User: The target is a HEPN domain-containing protein from Lachnospiraceae, possibly just one domain of it: MGLSFIIKKGMEENTMQQNSFLGRGINDYLYAKDSMKDQTQKEYNWPAVIFAQAAEKLLKAVIEVEFVEDSQCIGLMRTHNLRTIVAKILEKFPDAKLNAKDCKWLGDFYFDARYPGDDFIVVTLEDGLEAMRIVENILKEVEKILTSKEARSLFEQIRG

The starting design is an 88-residue minibinder: SIMEKIEEVINFILEKLEENGAISYSDFSKSMDYLASEASKEDYEKFIELLKEEGKKRPELTKRQVDVIGNSVRDYLDYLEEEEEEAQ

Structure prediction before any mutation:
Amino acid sequence: MGLSFIIKKGMEENTMQQNSFLGRGINDYLYAKDSMKDQTQKEYNWPAVIFAQAAEKLLKAVIEVEFVEDSQCIGLMRTHNLRTIVAKILEKFPDAKLNAKDCKWLGDFYFDARYPGDDFIVVTLEDGLEAMRIVENILKEVEKILTSKEARSLFEQIRG
Amino acid sequence: SIMEKIEEVINFILEKLEENGAISYSDFSKSMDYLASEASKEDYEKFIELLKEEGKKRPELTKRQVDVIGNSVRDYLDYLEEEEEEAQ
Repeated sequence: MGLSFIIKKGMEENTMQQNSFLGRGINDYLYAKDSMKDQTQKEYNWPAVIFAQAAEKLLKAVIEVEFVEDSQCIGLMRTHNLRTIVAKILEKFPDAKLNAKDCKWLGDFYFDARYPGDDFIVVTLEDGLEAMRIVENILKEVEKILTSKEARSLFEQIRG
Repeated sequence: SIMEKIEEVINFILEKLEENGAISYSDFSKSMDYLASEASKEDYEKFIELLKEEGKKRPELTKRQVDVIGNSVRDYLDYLEEEEEEAQ
């Protein structure tokens, strides 16, 4: 077993971990958060779309881990209705501080904010910062629910 | 009254379009929430009609600007109807 094999095996395991819904959701959040550092832009439509995608993946990470045996799991993994996903999560985790109205507001960015300059409803800096706040709250609540060694390793990327 | 709220929201939206060429997502969302506590489906349909009528009276606005906003209100109405059906 050579060094090349050990490195290749480690890369494959990291790829699987990074390709999970949790890993991809965290990566989307980090990219969108980074794009918010430039607070001089005229429109923030694209970061808002990425934040909406992050929220969907983070909520679906809970479904695929905690609801794998639920008869509705497949349907929940296919929906883009964040309110529906949150309602299901709250059935099992009623103490989670997930806000269905915030998630609905955020989820609508995917459709409305994708093409800046074409629509007359625009995403301002303030809107983008609110989207970020909502995703950060989702991250906090998902971290409380997903406590496996693998999940904790992924969440450490946010603290760096 | 609901008609007063409709007129207030229409004027607010059209003023934002005149001032900025656009309305922010937050302002549009707040406008819809303001109507949502009282507005019926018929009220939203009347809103869309009045929005188009009032938009025509403002020479700085294009038909497309007003039509895009009207379509967004229609999408919101469709969303509300979908939610009501799911709750039943």

How does it sit?

Reply: All structures and outcomes here are predicted, and none rests on a binding measurement. The binder's loop residue Ile23 forms backbone hydrogen bonds with the target's Phe120 and Val122. Binder helix 2 lays Tyr25 against the target helix bearing Trp105 and Asp108, while helix 4 covers target Phe120 and Ile121.

User: Binder Ala22 rests on target Phe120 and Val122, and Ser29 grazes Trp105. Characterise the effect of A22I+S29E on binding.

Reply: Binding is predicted to suffer. No reliable pose emerges, and either mutation could be responsible. The starting design remains our working design.

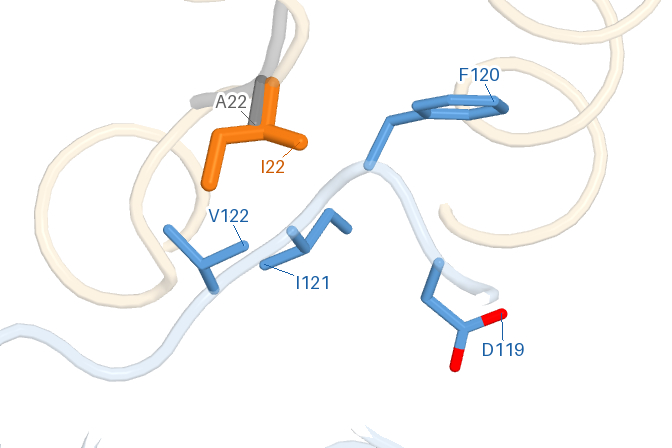
A22I overlaid on the earlier pose near Phe120 and Val122, with the old side chain gray, the new one orange and target residues blue. Each close-up shows one of several predicted models, with close polar atoms joined by dashes; some don't hold up in repeat predictions, and the text doesn't count them.

User: Besides its backbone bonds, Ile23 contacts target Ile121. Gain, loss or no change from I23P?

Reply: A predicted loss, with no dependable pose. Proline lacks a backbone NH, so it probably breaks the pairing with the target loop.

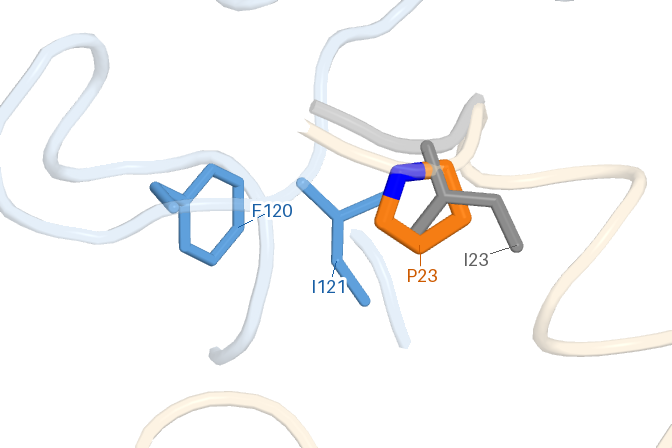
I23P beside target Phe120 and Ile121.

User: Ser26, in helix 2, brushes target Asp127. Would S26G disrupt binding?

Reply: No, it is predicted to enhance binding, and this mutant becomes the working design. The Gly26 backbone hydrogen-bonds to Asp127, perhaps because losing the side chain allows a closer approach.

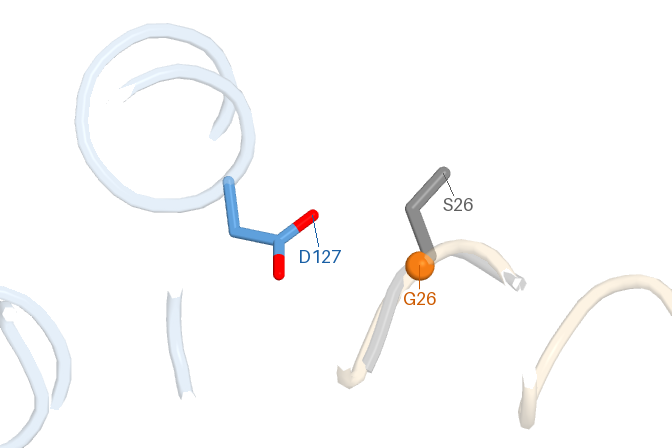
S26G beside target Asp127.

User: Lys30, in the same helix, has no lasting target contact. Does binding survive K30H intact?

Reply: Yes, intact in the model. Histidine finds no steady partner either, which likely explains it. Lys30 stays.

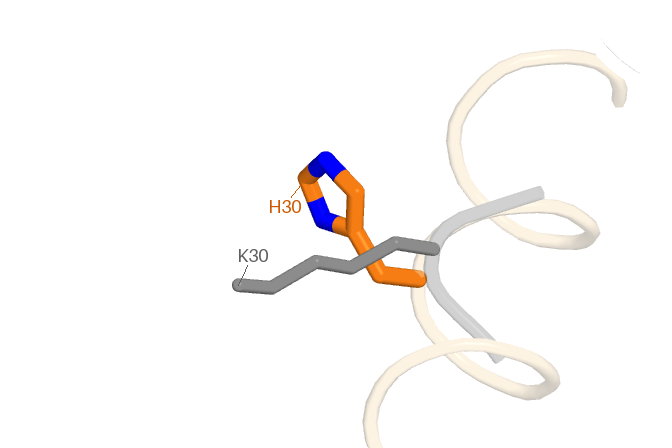
K30H, with no target residue near enough to show.

User: Say we engineered A87E into helix 4, where Ala87 makes no steady target contact. Gain, loss, or no real change?

Reply: No real change is expected. The glutamate also stays clear of the target, and is not kept.

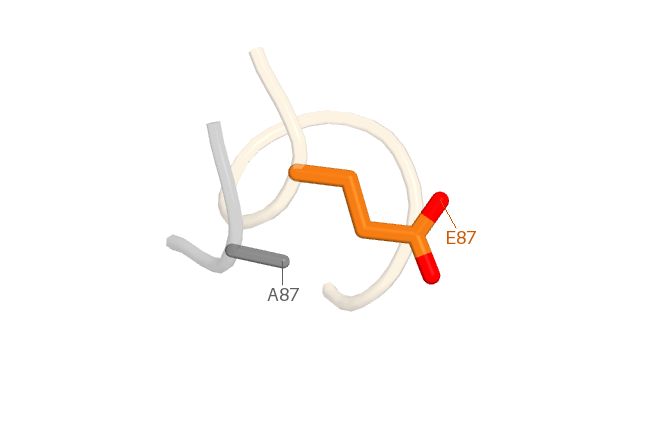
A87E, with no target residue within drawing range.

User: Loop residue Ser24 skims target Ile121, Val122, Thr124 and Asp127, while Arg64 in helix 4 leans on Phe120. What is the effect of S24N+R64I?

Reply: Predicted binding suffers badly, and the pose becomes uncertain. Asparagine may crowd the loop, or isoleucine may be a poor substitute for arginine's long reach. The pair is dropped.

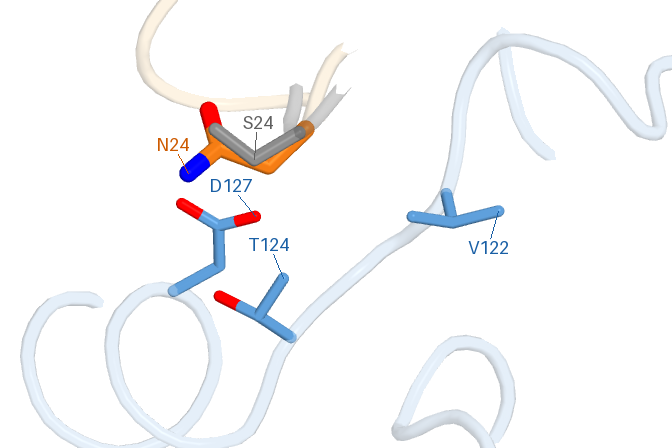
S24N near target Val122, Thr124 and Asp127.

User: Gly26 bonds to Asp127, and Gln65 in helix 4 touches target Phe120. Gain, loss or no change from G26D+Q65D?

Reply: Essentially no predicted change, so neither is adopted. Asp26 keeps the backbone bond and adds a hydrogen bond to target Trp105, but puts negative charge near Asp127. Asp65 loses contact. The pose shifts, with binder Ile13, Leu17 and Ile23 meeting Phe120 in place of Ala22 and Val68. Gains and losses may cancel.

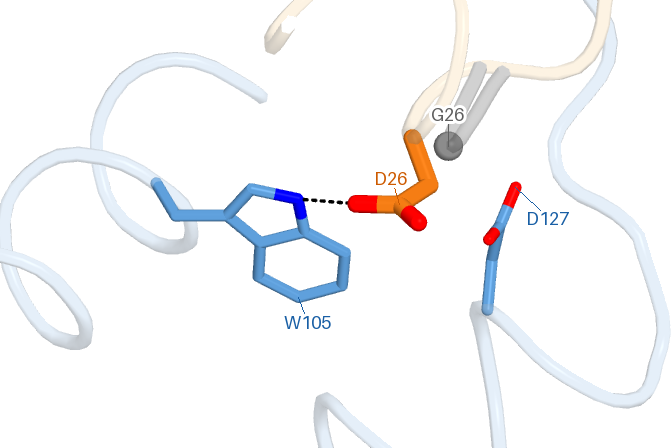
G26D with target Trp105 and Asp127.

User: Leu17, in helix 1, only just reaches target Phe120. Would L17V disrupt binding?

Reply: Yes, severely by prediction, leaving no reliable pose. So faint a contact hardly explains that. Shorter, branched valine may unsettle the binder's own helix packing.

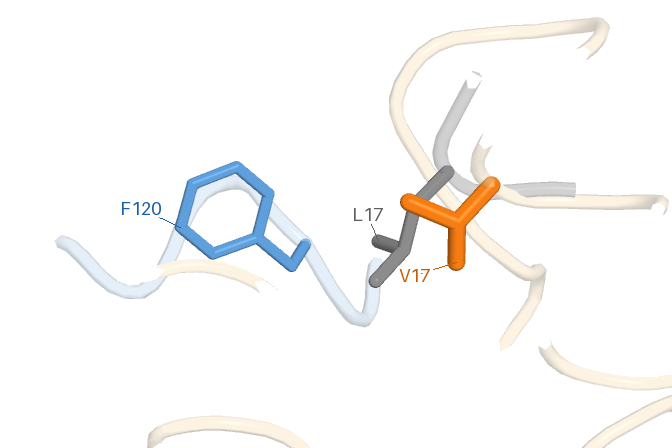
L17V near target Phe120.

User: Ile23 and helix 2's Phe28 both lie against target Ile121. Does binding survive I23L+F28M intact?

Reply: No, modelled binding weakens sharply and no trustworthy pose remains. Both replacements are hydrophobic, so shape probably matters here, though their effects cannot be separated.

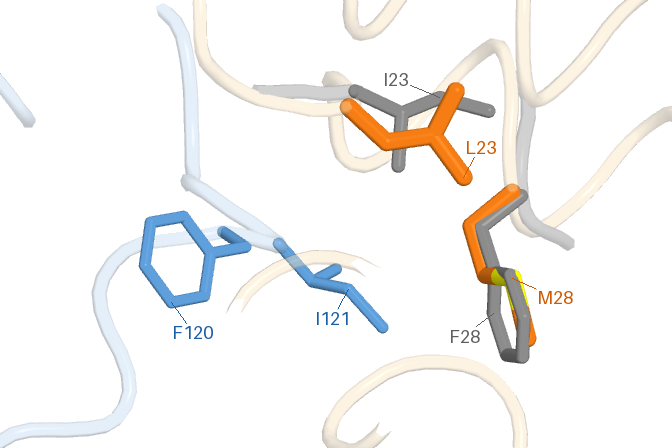
I23L and F28M overlaid on the earlier pose, by target Phe120 and Ile121.

User: Ala22 sits on Phe120 and Val122, and Tyr25 now contacts target Trp105, Phe109, Ile121 and Val123. Say we engineered in A22V+Y25F. Gain, loss, or no real change?

Reply: A large predicted gain, giving a new working design. Val22 keeps alanine's partners. Phe25 leaves Trp105 and adds Asp108, Phe111 and Asp112, retaining backbone bonds to Val122 and Asp127. Binder Gly26 now hydrogen-bonds to Trp105, and Ser29 to Asp108. Removing the hydroxyl may let helix 2 seat better, although valine's extra bulk could also contribute.

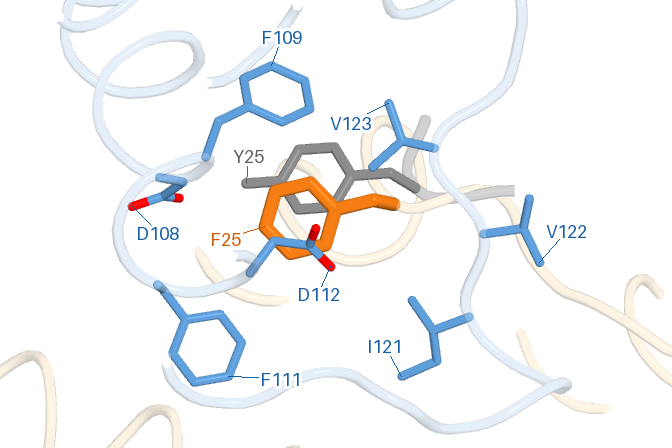
Y25F among target Asp108, Phe109, Phe111, Asp112 and Ile121.

User: Phe25 occupies that site, while Tyr76 in helix 4 hydrogen-bonds to target Lys104 and Asp108 and touches Phe111. Characterise the effect of F25Y+Y76F.

Reply: Predicted binding suffers greatly, with no credible pose. One mutation returns a hydroxyl to a largely hydrophobic site, and the other removes one suited to bonding with charged residues. Either could hurt.

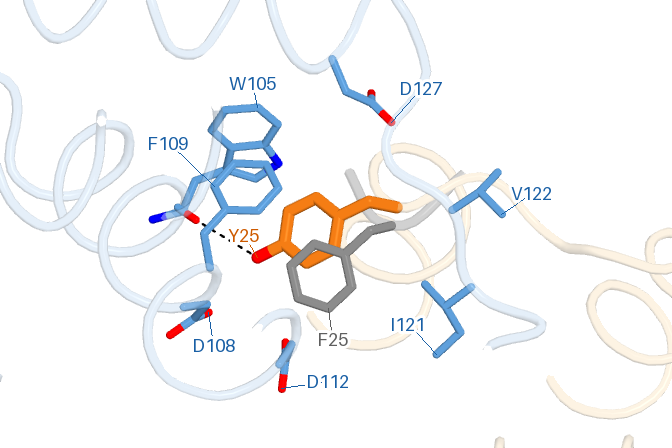
F25Y near target Trp105, Asp108, Phe109, Asp112 and Ile121.

User: Phe28 contacts Ile121, and Arg64 now has a salt bridge to target Asp118 as well as touching Phe120. Gain, loss or no change from F28A+R64Y?

Reply: A large computed loss. Ala28 no longer holds contact, Tyr64 keeps Phe120 but gives up the salt bridge, and binder Ser29 stops packing against Asp108. Lost hydrophobic cover and lost charge pairing are both plausible causes.

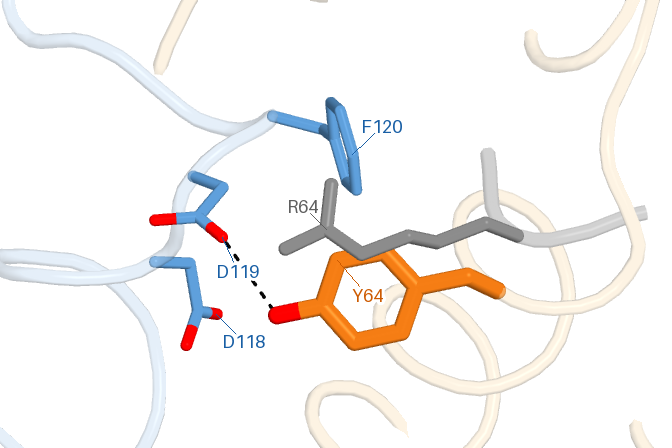
R64Y beside target Asp118, Asp119 and Phe120.

User: Gln65 still rests on Phe120. Would Q65L disrupt binding?

Reply: Yes, the model has it heavily disrupted. Leucine still touches Phe120, so the contacts offer no explanation. Aspartate was tolerated earlier, which hints that polarity suits this position, but that was alongside G26D in a shifted pose.

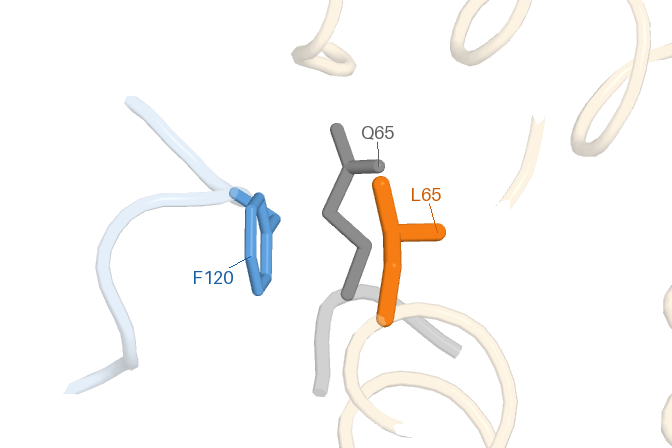
Q65L against target Phe120.

User: Phe25 spans the target's helix and loop, and Glu83 in helix 4 now grazes target His80 and Asn81. Does binding survive F25V+E83L intact?

Reply: Yes, and it is predicted to improve, so both enter the working design. Val25 gives up Asp108 and Phe111 but holds Phe109, Asp112, Ile121, Val123 and its backbone bonds, and packs against Val122. Leu83 settles on His80 and Asn81. Binder Ser24, Tyr79 and Glu86 gain contacts with Thr124, Tyr115 and His80, respectively. Position 25 evidently needs no ring, though the gain could come from either mutation.

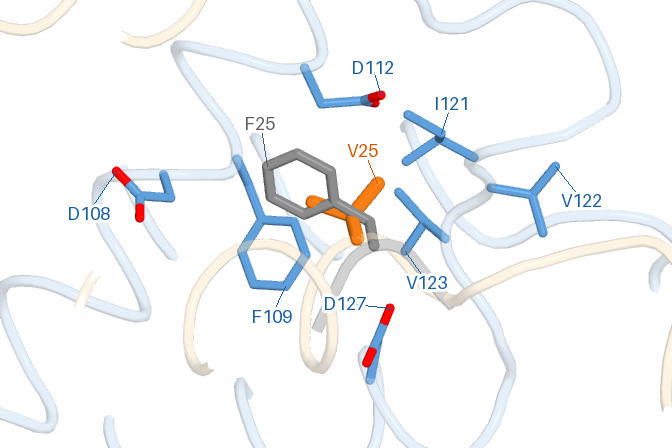
F25V near target Phe109, Asp112, Ile121, Val122 and Val123.

User: Ser29 hydrogen-bonds to Asp108. Glu86, in helix 4, touches target Thr79 and His80 and bonds to the latter's backbone. Say we engineered in S29K+E86Q. Gain, loss, or no real change?

Reply: A large predicted loss. Lys29 reaches Trp105 and Asp108, and Gln86 keeps the backbone bond but stops packing on His80. Binder Asp33 pairs with target Lys104 yet nears the like-charged Asp108, while binder Phe28, Val68 and Tyr79 each lose a contact. The long lysine may displace its neighbours, though it is not tested alone.

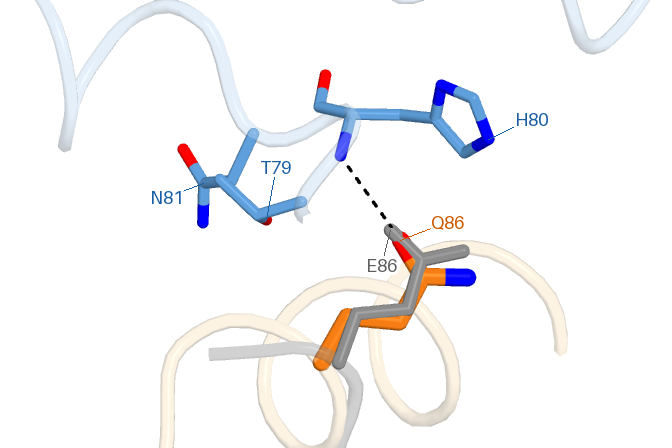
E86Q by target Thr79, His80 and Asn81.

User: Val22 lies on Phe120 and Val122, and Asp75 in helix 4 on target Tyr115. What is the effect of V22I+D75E?

Reply: Predicted binding is about the same, and neither is kept. Both longer side chains retain their partners. Tolerance of Ile22 casts suspicion on S29E in the first mutant, perhaps through repulsion from Asp108, although the surrounding design differs.

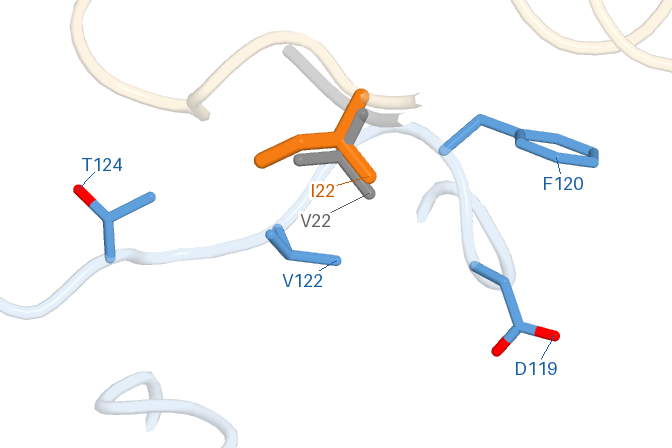
V22I near target Asp119, Phe120, Val122 and Thr124.

User: In helix 4, Tyr79 contacts target Tyr110, Phe111 and Tyr115 and hydrogen-bonds to the Gly107 backbone, while Leu80 brushes Lys104. Gain, loss or no change from Y79E+L80S?

Reply: A large loss is predicted. Glu79 forfeits those contacts and brings negative charge near target Asp112, while Ser80 has no steady partner. Binder Phe28, Val68 and Asp75 lose contacts too. Stripping a ring from an aromatic patch is the likelier cause, but L80S may contribute.

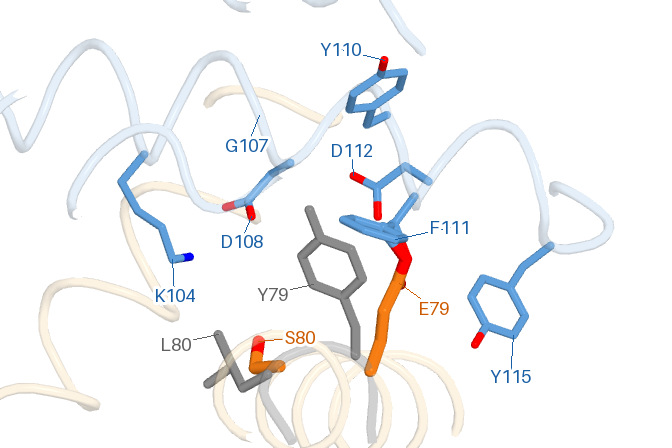
Y79E and L80S near target Lys104, Tyr110, Phe111, Asp112 and Tyr115.

User: Which design is best overall, and what does this target want?

Reply: The best carries A22V, Y25V, S26G and E83L, and is predicted to bind far better than the start, with a confidently modelled interface: SIMEKIEEVINFILEKLEENGVISVGDFSKSMDYLASEASKEDYEKFIELLKEEGKKRPELTKRQVDVIGNSVRDYLDYLEELEEEAQ

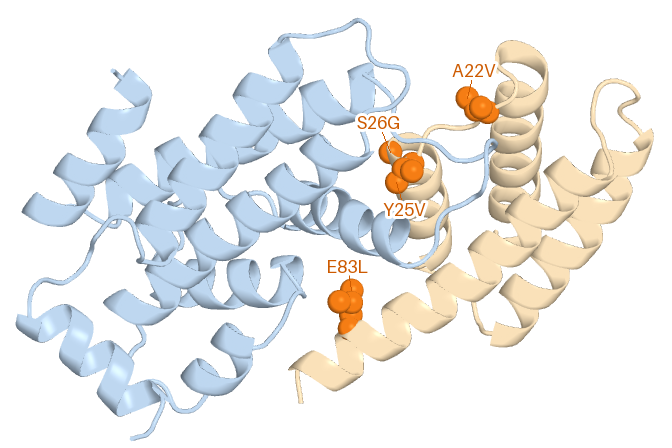
The whole final complex, with the target pale blue, the binder pale orange and side chains that differ from the start as orange spheres.

The predictions favor a binder that pairs its backbone with the target loop at Phe120 to Val122, using Ile23 flanked by valine or isoleucine at 22 and a hydrophobic, hydroxyl-free residue at 25. They favor glycine at 26 near target Asp127, serine at 29 for Asp108, and Phe28 over Phe111 and Ile121. Along helix 4, they favor Arg64 for target Asp118, Tyr76 for Lys104 and Asp108, Tyr79 for the aromatic patch, and Leu83 by His80 and Asn81. Many of these preferences rest on paired mutations.

The clearest things to avoid are proline at binder position 23, valine at 17 and leucine at 65, each predicted to weaken binding on its own. Long charged side chains at 29 and an acid at 79 also look unfavorable, with less certainty.